# Fitting a nanobody to a Vibrio DUF3024 protein

How can a binder cover a surface where charged and oily groups lie side by side? Burying nonpolar atoms is generally favourable, but stripping water from a charge costs energy unless a partner replaces it. The target, a DUF3024 domain-containing protein from Vibrio, poses this problem across a helix, neighbouring strands and a loop.

Target sequence: MISELEWRRITKRAEELCHYRNESVPVAQGKACFDFGETHVVFSKAVFSVDSMHCSHMYDVAKLIFYKDKREWRLFVRRLSTNNEQPEWKPHTSTPRSQDPIQLIELIEKDKEECIWV

Starting nanobody: QVQLVESGGGLVQAGGSLRLSCAASGLFAFALNVAWFRRAPGKEREFVAAIINYDDRTYYADSVKGRFTISRDHAKNTVSLQMNSLRPEDTAVYYCAALRPGSTWLYRPPEGYAYWGQGTRVTVSA

The two are predicted to dock like this:
Amino acid sequence: MISELEWRRITKRAEELCHYRNESVPVAQGKACFDFGETHVVFSKAVFSVDSMHCSHMYDVAKLIFYKDKREWRLFVRRLSTNNEQPEWKPHTSTPRSQDPIQLIELIEKDKEECIWV
Amino acid sequence: QVQLVESGGGLVQAGGSLRLSCAASGLFAFALNVAWFRRAPGKEREFVAAIINYDDRTYYADSVKGRFTISRDHAKNTVSLQMNSLRPEDTAVYYCAALRPGSTWLYRPPEGYAYWGQGTRVTVSA
Repeated sequence: MISELEWRRITKRAEELCHYRNESVPVAQGKACFDFGETHVVFSKAVFSVDSMHCSHMYDVAKLIFYKDKREWRLFVRRLSTNNEQPEWKPHTSTPRSQDPIQLIELIEKDKEECIWV
Repeated sequence: QVQLVESGGGLVQAGGSLRLSCAASGLFAFALNVAWFRRAPGKEREFVAAIINYDDRTYYADSVKGRFTISRDHAKNTVSLQMNSLRPEDTAVYYCAALRPGSTWLYRPPEGYAYWGQGTRVTVSA
């Protein structure tokens, strides 16, 4: 089970990621946000209409999942399937897991491979 | 997951004041970006005010600026709406609602809100 203290730590770091990204990236490219459940965090882009006041849809780009039996976090990136338009979650190529979820959030923020926020 | 419960509604004379509260509970109640909406009879829900969890930044609809104040008690996970100088046109059911965490920008359309309270009625008599 993930403690409230750990969730507050994760939340603060995820909020920082979204804040800094939204300050530096144009609204037309979508705004970063996240949501979470008991064992996961999902990062998304909110796509806005031409008037910039109405969100037309949310597109999930990355997620962290806590695996209780391994006591580790795993990072997945979303992309469209080449054979149909159903989205697929795939492990991040270079860093698919970590004991420290903050390390994975920093990786999502930096996106050195340019595979998350595309 | 997250439950929102409004309180503080009632009947008040024009020029009077009311204070609404929105209590959040659940595992992630501490991380909510909260807004108030209202729905007058025969009308659609309209944005009233919002407070952003990250920095407590506040936003108001033009019709309530200077009269209403939104605030947050982080220790109690409670958001309040202080409503002063009430007018008959403020009569509505008031709802608190929450955005997904991590939003650092204002979002006014109700369709973007994931969690909703049941509403509390405010009636302002002439």

All structures and binding outcomes here are computer predictions, not measurements. Residues are numbered sequentially along each chain, without an antibody scheme. Each variant is compared with its parent, the best design so far, and the nanobody's binding loops are called CDR1, CDR2 and CDR3.

## F30Y+P109V

Is the F30Y+P109V variant a weaker or stronger partner for the target?

Prediction: Weaker, it appears. In the parent, F30 in CDR1 rests against target W7, R8 and T11, while P109 in CDR3 meets target M53. The edits add a hydroxyl and remove a backbone constraint, but the variant cannot be placed reliably on the target, so the cause is unclear. Neither edit is kept.

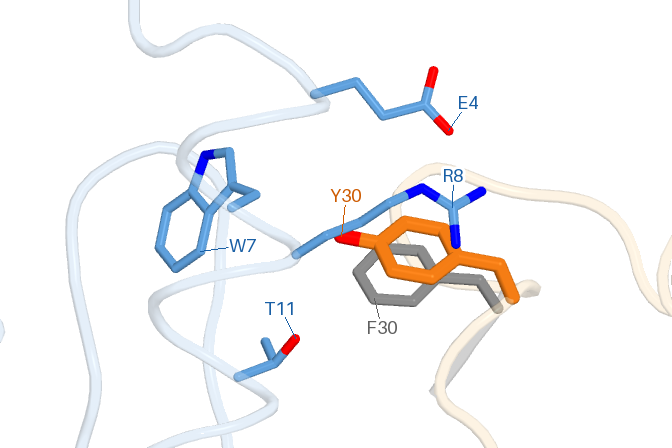
F30Y beside target E4, W7, R8 and T11, with the old side chain gray, the new one orange and target residues blue. The close-ups each come from a single predicted structure, whose polar contacts are dashed; the discussion ignores those that don't recur across predictions.

## S103F+Y115V

Is S103F+Y115V affinity-enhancing, affinity-reducing or affinity-neutral?

Prediction: Affinity-enhancing, by a large margin. In CDR3, S103 only grazes target C33, whereas F103 lies against C33, A46 and F48. Binder position 115 gives up a faint contact with target D35, and binder R100 loses its salt bridge to that residue. Burial of the new ring plausibly outweighs these losses, although the edits are not tested separately. Both carry forward.

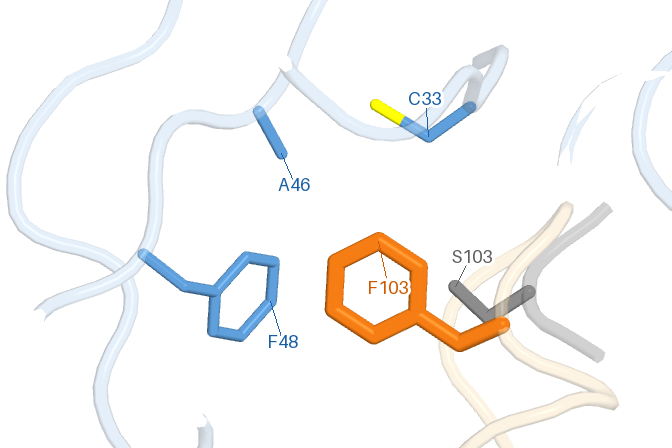
S103F with target C33, A46 and F48.

## W105D

Is binding to the target worse or better with W105D?

Prediction: Far worse. W105 in CDR3 spreads over target N22, K31 and F48. Aspartate trades all that packing for a salt bridge to target K31, and the charge pair apparently cannot repay the loss of a broad aromatic surface. The parent stays.

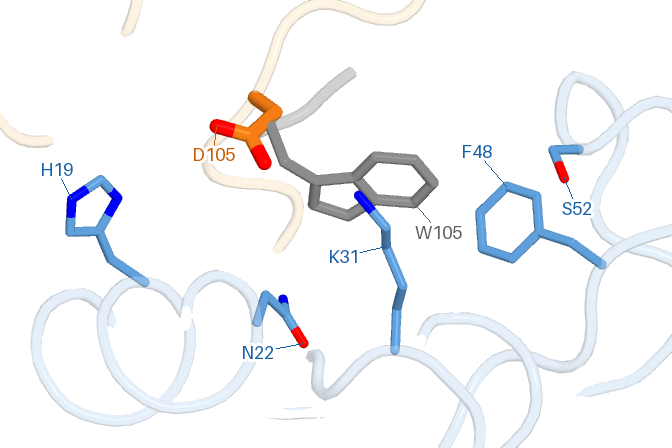
W105D near target N22, K31 and F48.

## F28L+P101H

What would you expect if F28L+P101H were applied to the binder?

Prediction: Expect roughly unchanged binding. L28 in CDR1 retains phenylalanine's contacts with target W7 and F36, and binder L27 takes over target G37. In CDR3, H101 merely brushes target F34, losing proline's packing and backbone hydrogen bond. The contacts do not explain why that loss costs so little. Neither edit is retained.

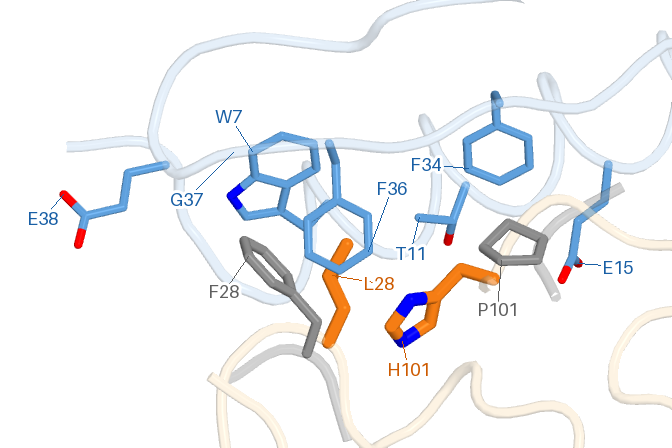
F28L+P101H with target W7, F34, F36 and G37.

## R57N+G102K

Assuming the R57N+G102K variant were built, would it beat the parent at binding?

Prediction: Probably not; they would be even. In CDR2, R57N removes only a marginal contact with target H19. In CDR3, position 102 swaps backbone hydrogen bonds to target E15 and N22 for a backbone bond and packing with F34. Binder R100 also regains its salt bridge. The exchanges seem to balance, and the parent stands.

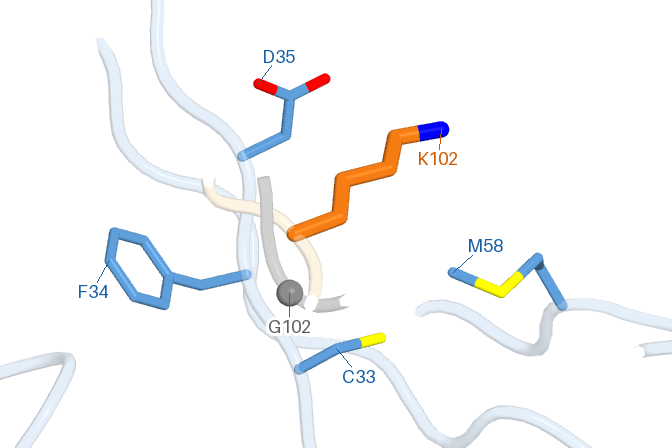
G102K near target C33, F34 and D35, with the old binder laid onto the new pose.

## N33Y+E111Y

Does N33Y+E111Y make a weaker or stronger partner for the target?

Prediction: Much weaker, it appears. N33 in CDR1 hydrogen-bonds to target E15, which Y33 hardly touches. In CDR3, position 111 goes from skimming target M53 and H54 to skimming C55, S56 and M58. The binder also shifts, perhaps to accommodate rings that find no snug fit. Both edits are dropped.

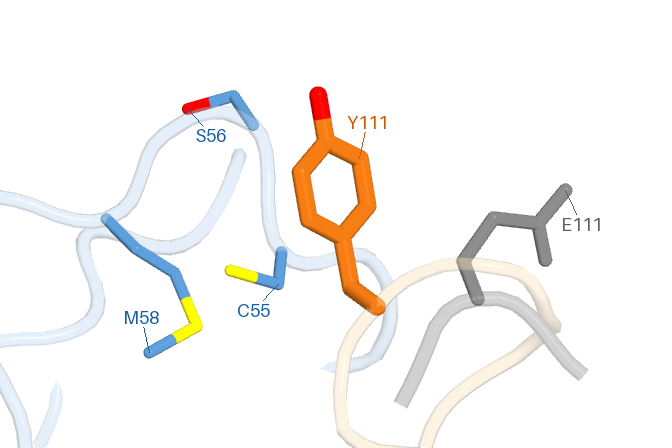
E111Y near target C55, S56 and M58, with the old binder laid onto the new pose.

## F28W+F103L

How would you categorise F28W+F103L: affinity-enhancing, affinity-reducing or affinity-neutral?

Prediction: Affinity-reducing. Despite its larger ring, binder W28 loses target W7, keeping F36 and G37. Binder L103 holds target C33 but no longer reaches A46 or F48. Both side chains remain hydrophobic, which suggests that shape matters too, though either edit could be responsible. The parent is unchanged.

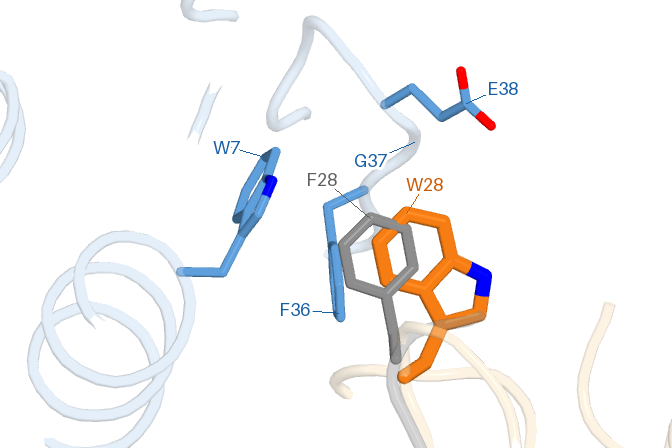
F28W with target W7, F36, G37 and E38.

## Y54F+W105F

Is binding worse or better with Y54F+W105F?

Prediction: Better. Without its hydroxyl, the ring at 54 in CDR2 stays on target E15 and H19 and exchanges K12 for E16. Binder F105 releases target N22 but, unlike aspartate, preserves the packing against K31 and F48. The salt bridge from binder R100 to target D35 returns. Plain phenyl rings may be cheaper to bury here, though neither edit can claim the gain alone. Both join the parent.

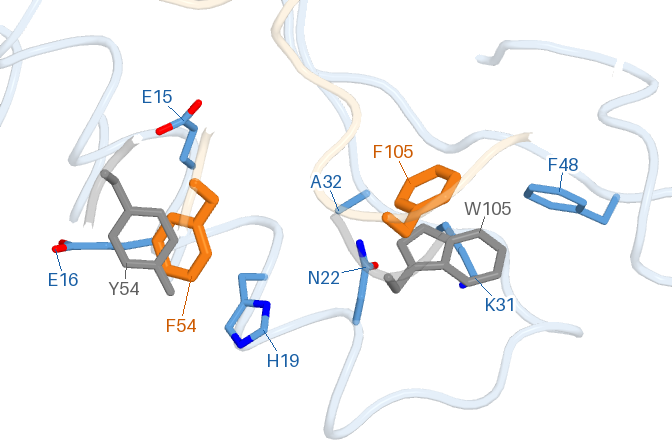
Y54F+W105F with target E15, E16, H19, K31 and F48.

## F103L+P109S

What would you expect if F103L+P109S were tested against the target?

Prediction: Expect weaker binding, likely. In this parent, F103 packs only against target C33, as does L103, so the contacts reveal little about that edit. Binder P109 sits against target H54, while the more flexible serine just grazes M53. Elsewhere, binder N33 replaces N53 in bonding to target E15, and binder R100 loses its salt bridge. Neither edit carries forward.

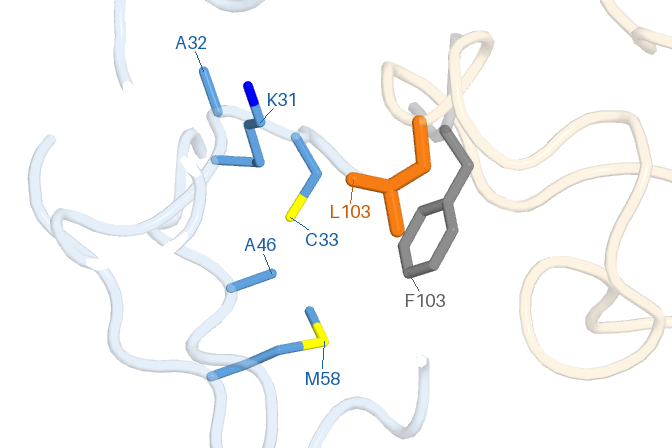
F103L with target C33, A46 and M58.

## F54N+R100N

If built, would F54N+R100N beat the parent at binding?

Prediction: Probably not; it would fall far short. Binder F54 covers target E15, E16 and H19, but asparagine reaches only E15. In CDR3, N100 offers target D35 a neutral hydrogen bond in place of arginine's packing and salt bridge. New hydrogen bonds to target H19 from binder R57 and T104 apparently cannot compensate. The parent stays.

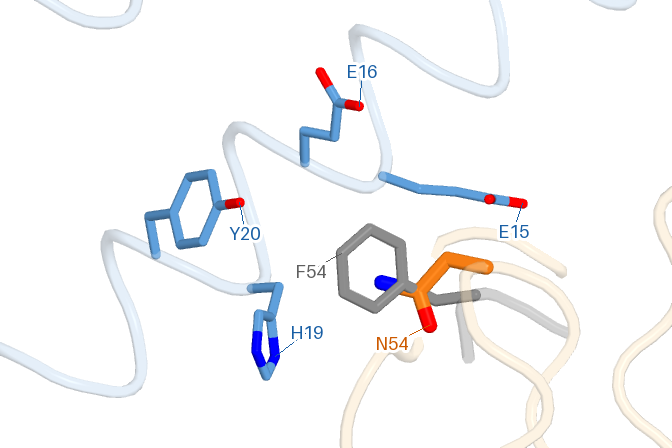
F54N with target E15, E16, H19 and Y20.

## F54H+R57W

Is the F54H+R57W variant a weaker or stronger partner?

Prediction: Much weaker, it appears. Binder H54 gives up phenylalanine's packing and only brushes target K12 and E15, so a smaller, polar ring may be a poor substitute. Binder W57 settles against target H19 and binder D55 pairs with target K12, but binder N53 and R100 lose their polar links to target E15 and D35. Both edits are discarded.

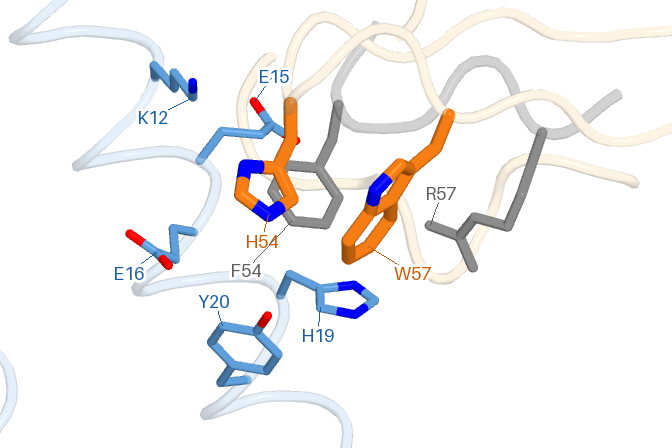
F54H+R57W with target K12, E15, E16 and H19.

## F30D+T104H

Is F30D+T104H affinity-enhancing, affinity-reducing or affinity-neutral?

Prediction: Sharply affinity-reducing. Both original residues lie along the target helix, F30 against W7, R8 and T11, and T104 against E15 and H19. Aspartate may sacrifice packing and histidine may crowd the helix, but with no dependable model of this complex, these remain guesses. The parent stands.

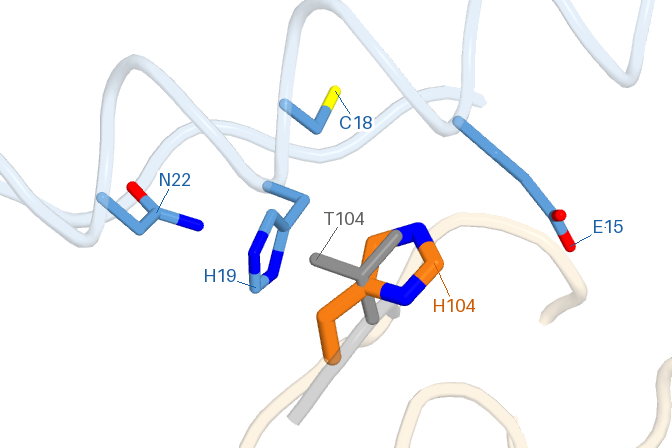
T104H with target E15, C18, H19 and N22.

## R57S

Is binding to the target worse or better with R57S?

Prediction: Neither; about unchanged. Binder R57 scarcely reaches target H19, and serine makes no lasting contact. Together with the earlier asparagine variant, this suggests that the arginine contributes little in these parents. The edit is not kept.

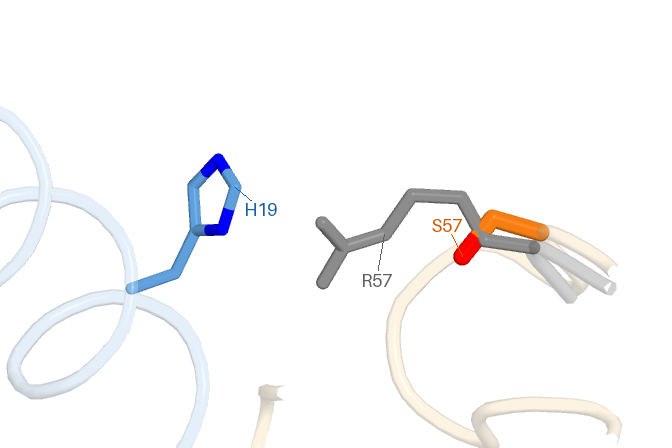
R57S near target H19.

## Y107S+V115Y

What would you expect from applying Y107S+V115Y to the binder?

Prediction: Expect much weaker binding, likely. Y107 in CDR3 nestles against target F48, H54 and C55 and hydrogen-bonds to the C55 backbone. Serine does none of this. Binder position 115 has no stable contact before or after, making the loss of Y107 the likelier cause. Neither edit is retained.

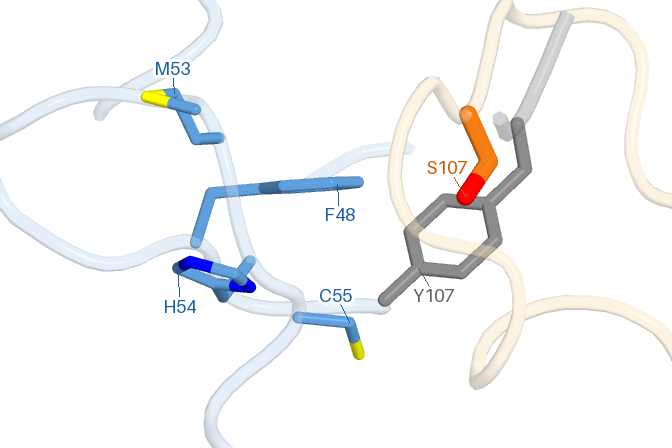
Y107S with target F48, M53, H54 and C55.

## A31L

Assuming the A31L variant were built, would it beat the parent at binding?

Prediction: Most likely, yes. A31 in CDR1 makes only glancing contact with target T11, E15 and F36, while leucine packs against them all. It seems to fill a gap between helix and strand. Other contacts adjust: binder F30 trades target W7 and T11 for K12, and binder F54 gains target Y20. The edit carries forward.

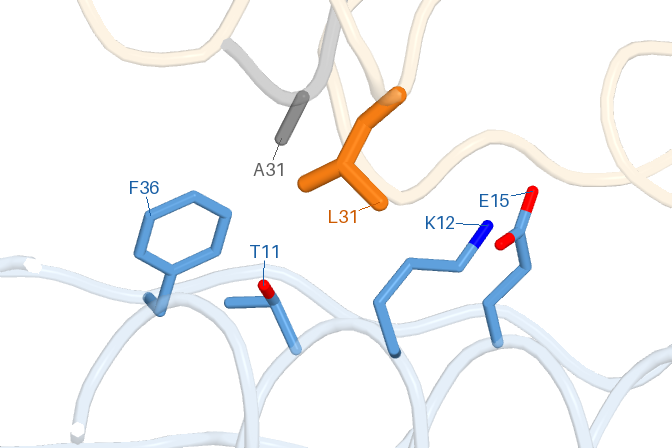
A31L with target T11, K12, E15 and F36.

## L27N+F54N

Does L27N+F54N give a weaker or stronger partner for the target?

Prediction: Much weaker, it appears. In CDR1, L27 leans on target E4, whereas N27 only skims E38. Binder N54 hydrogen-bonds to target T11 and E15 and packs against K12 and E15, but abandons E16, H19 and Y20. Binder L31 and N53 also lose their hold on target E15. The new bonds probably cannot offset these losses, and both edits are dropped.

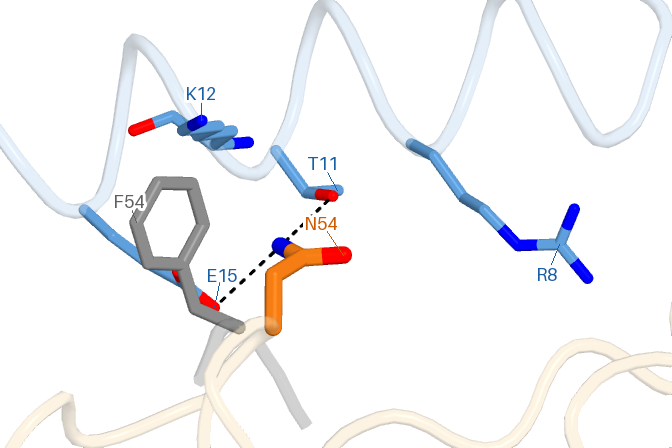
F54N near target T11, K12 and E15, with the old binder laid onto the new pose.

## What this target wants

The best design carries A31L+Y54F+S103F+W105F+Y115V. Its interface is modelled with confidence, and it is predicted to bind far better than the start.

Final sequence: QVQLVESGGGLVQAGGSLRLSCAASGLFAFLLNVAWFRRAPGKEREFVAAIINFDDRTYYADSVKGRFTISRDHAKNTVSLQMNSLRPEDTAVYYCAALRPGFTFLYRPPEGYAVWGQGTRVTVSA

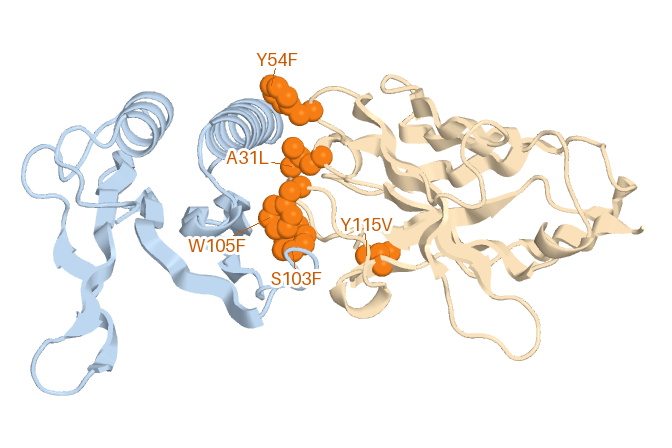
The final complex, with the target pale blue, the binder pale orange and side chains that differ from the start as orange spheres.

The predictions favour well-fitted nonpolar side chains, even beside charged target residues. Along the helix, they favour leucine at binder position 31 and phenylalanine at 54. Over the strands and loop, they favour phenylalanines at binder 103 and 105, plus tyrosine at 107 for both packing and a hydrogen bond. Single edits support the roles of 31 and 105, while the others are inferred from pairs.

The modelled interface also draws on packing by binder L27, F28, F30, T104 and P109, and on polar links from binder N53 to target E15 and binder R100 to target D35. Binder position 57 appears to tolerate small polar residues, although its arginine pairs with target E23 in the final model.

The predictions argue against adding bulk that finds no surface to rest on and, above all, against replacing a well-packed ring with a small polar or charged group, even one that gains a hydrogen bond or salt bridge.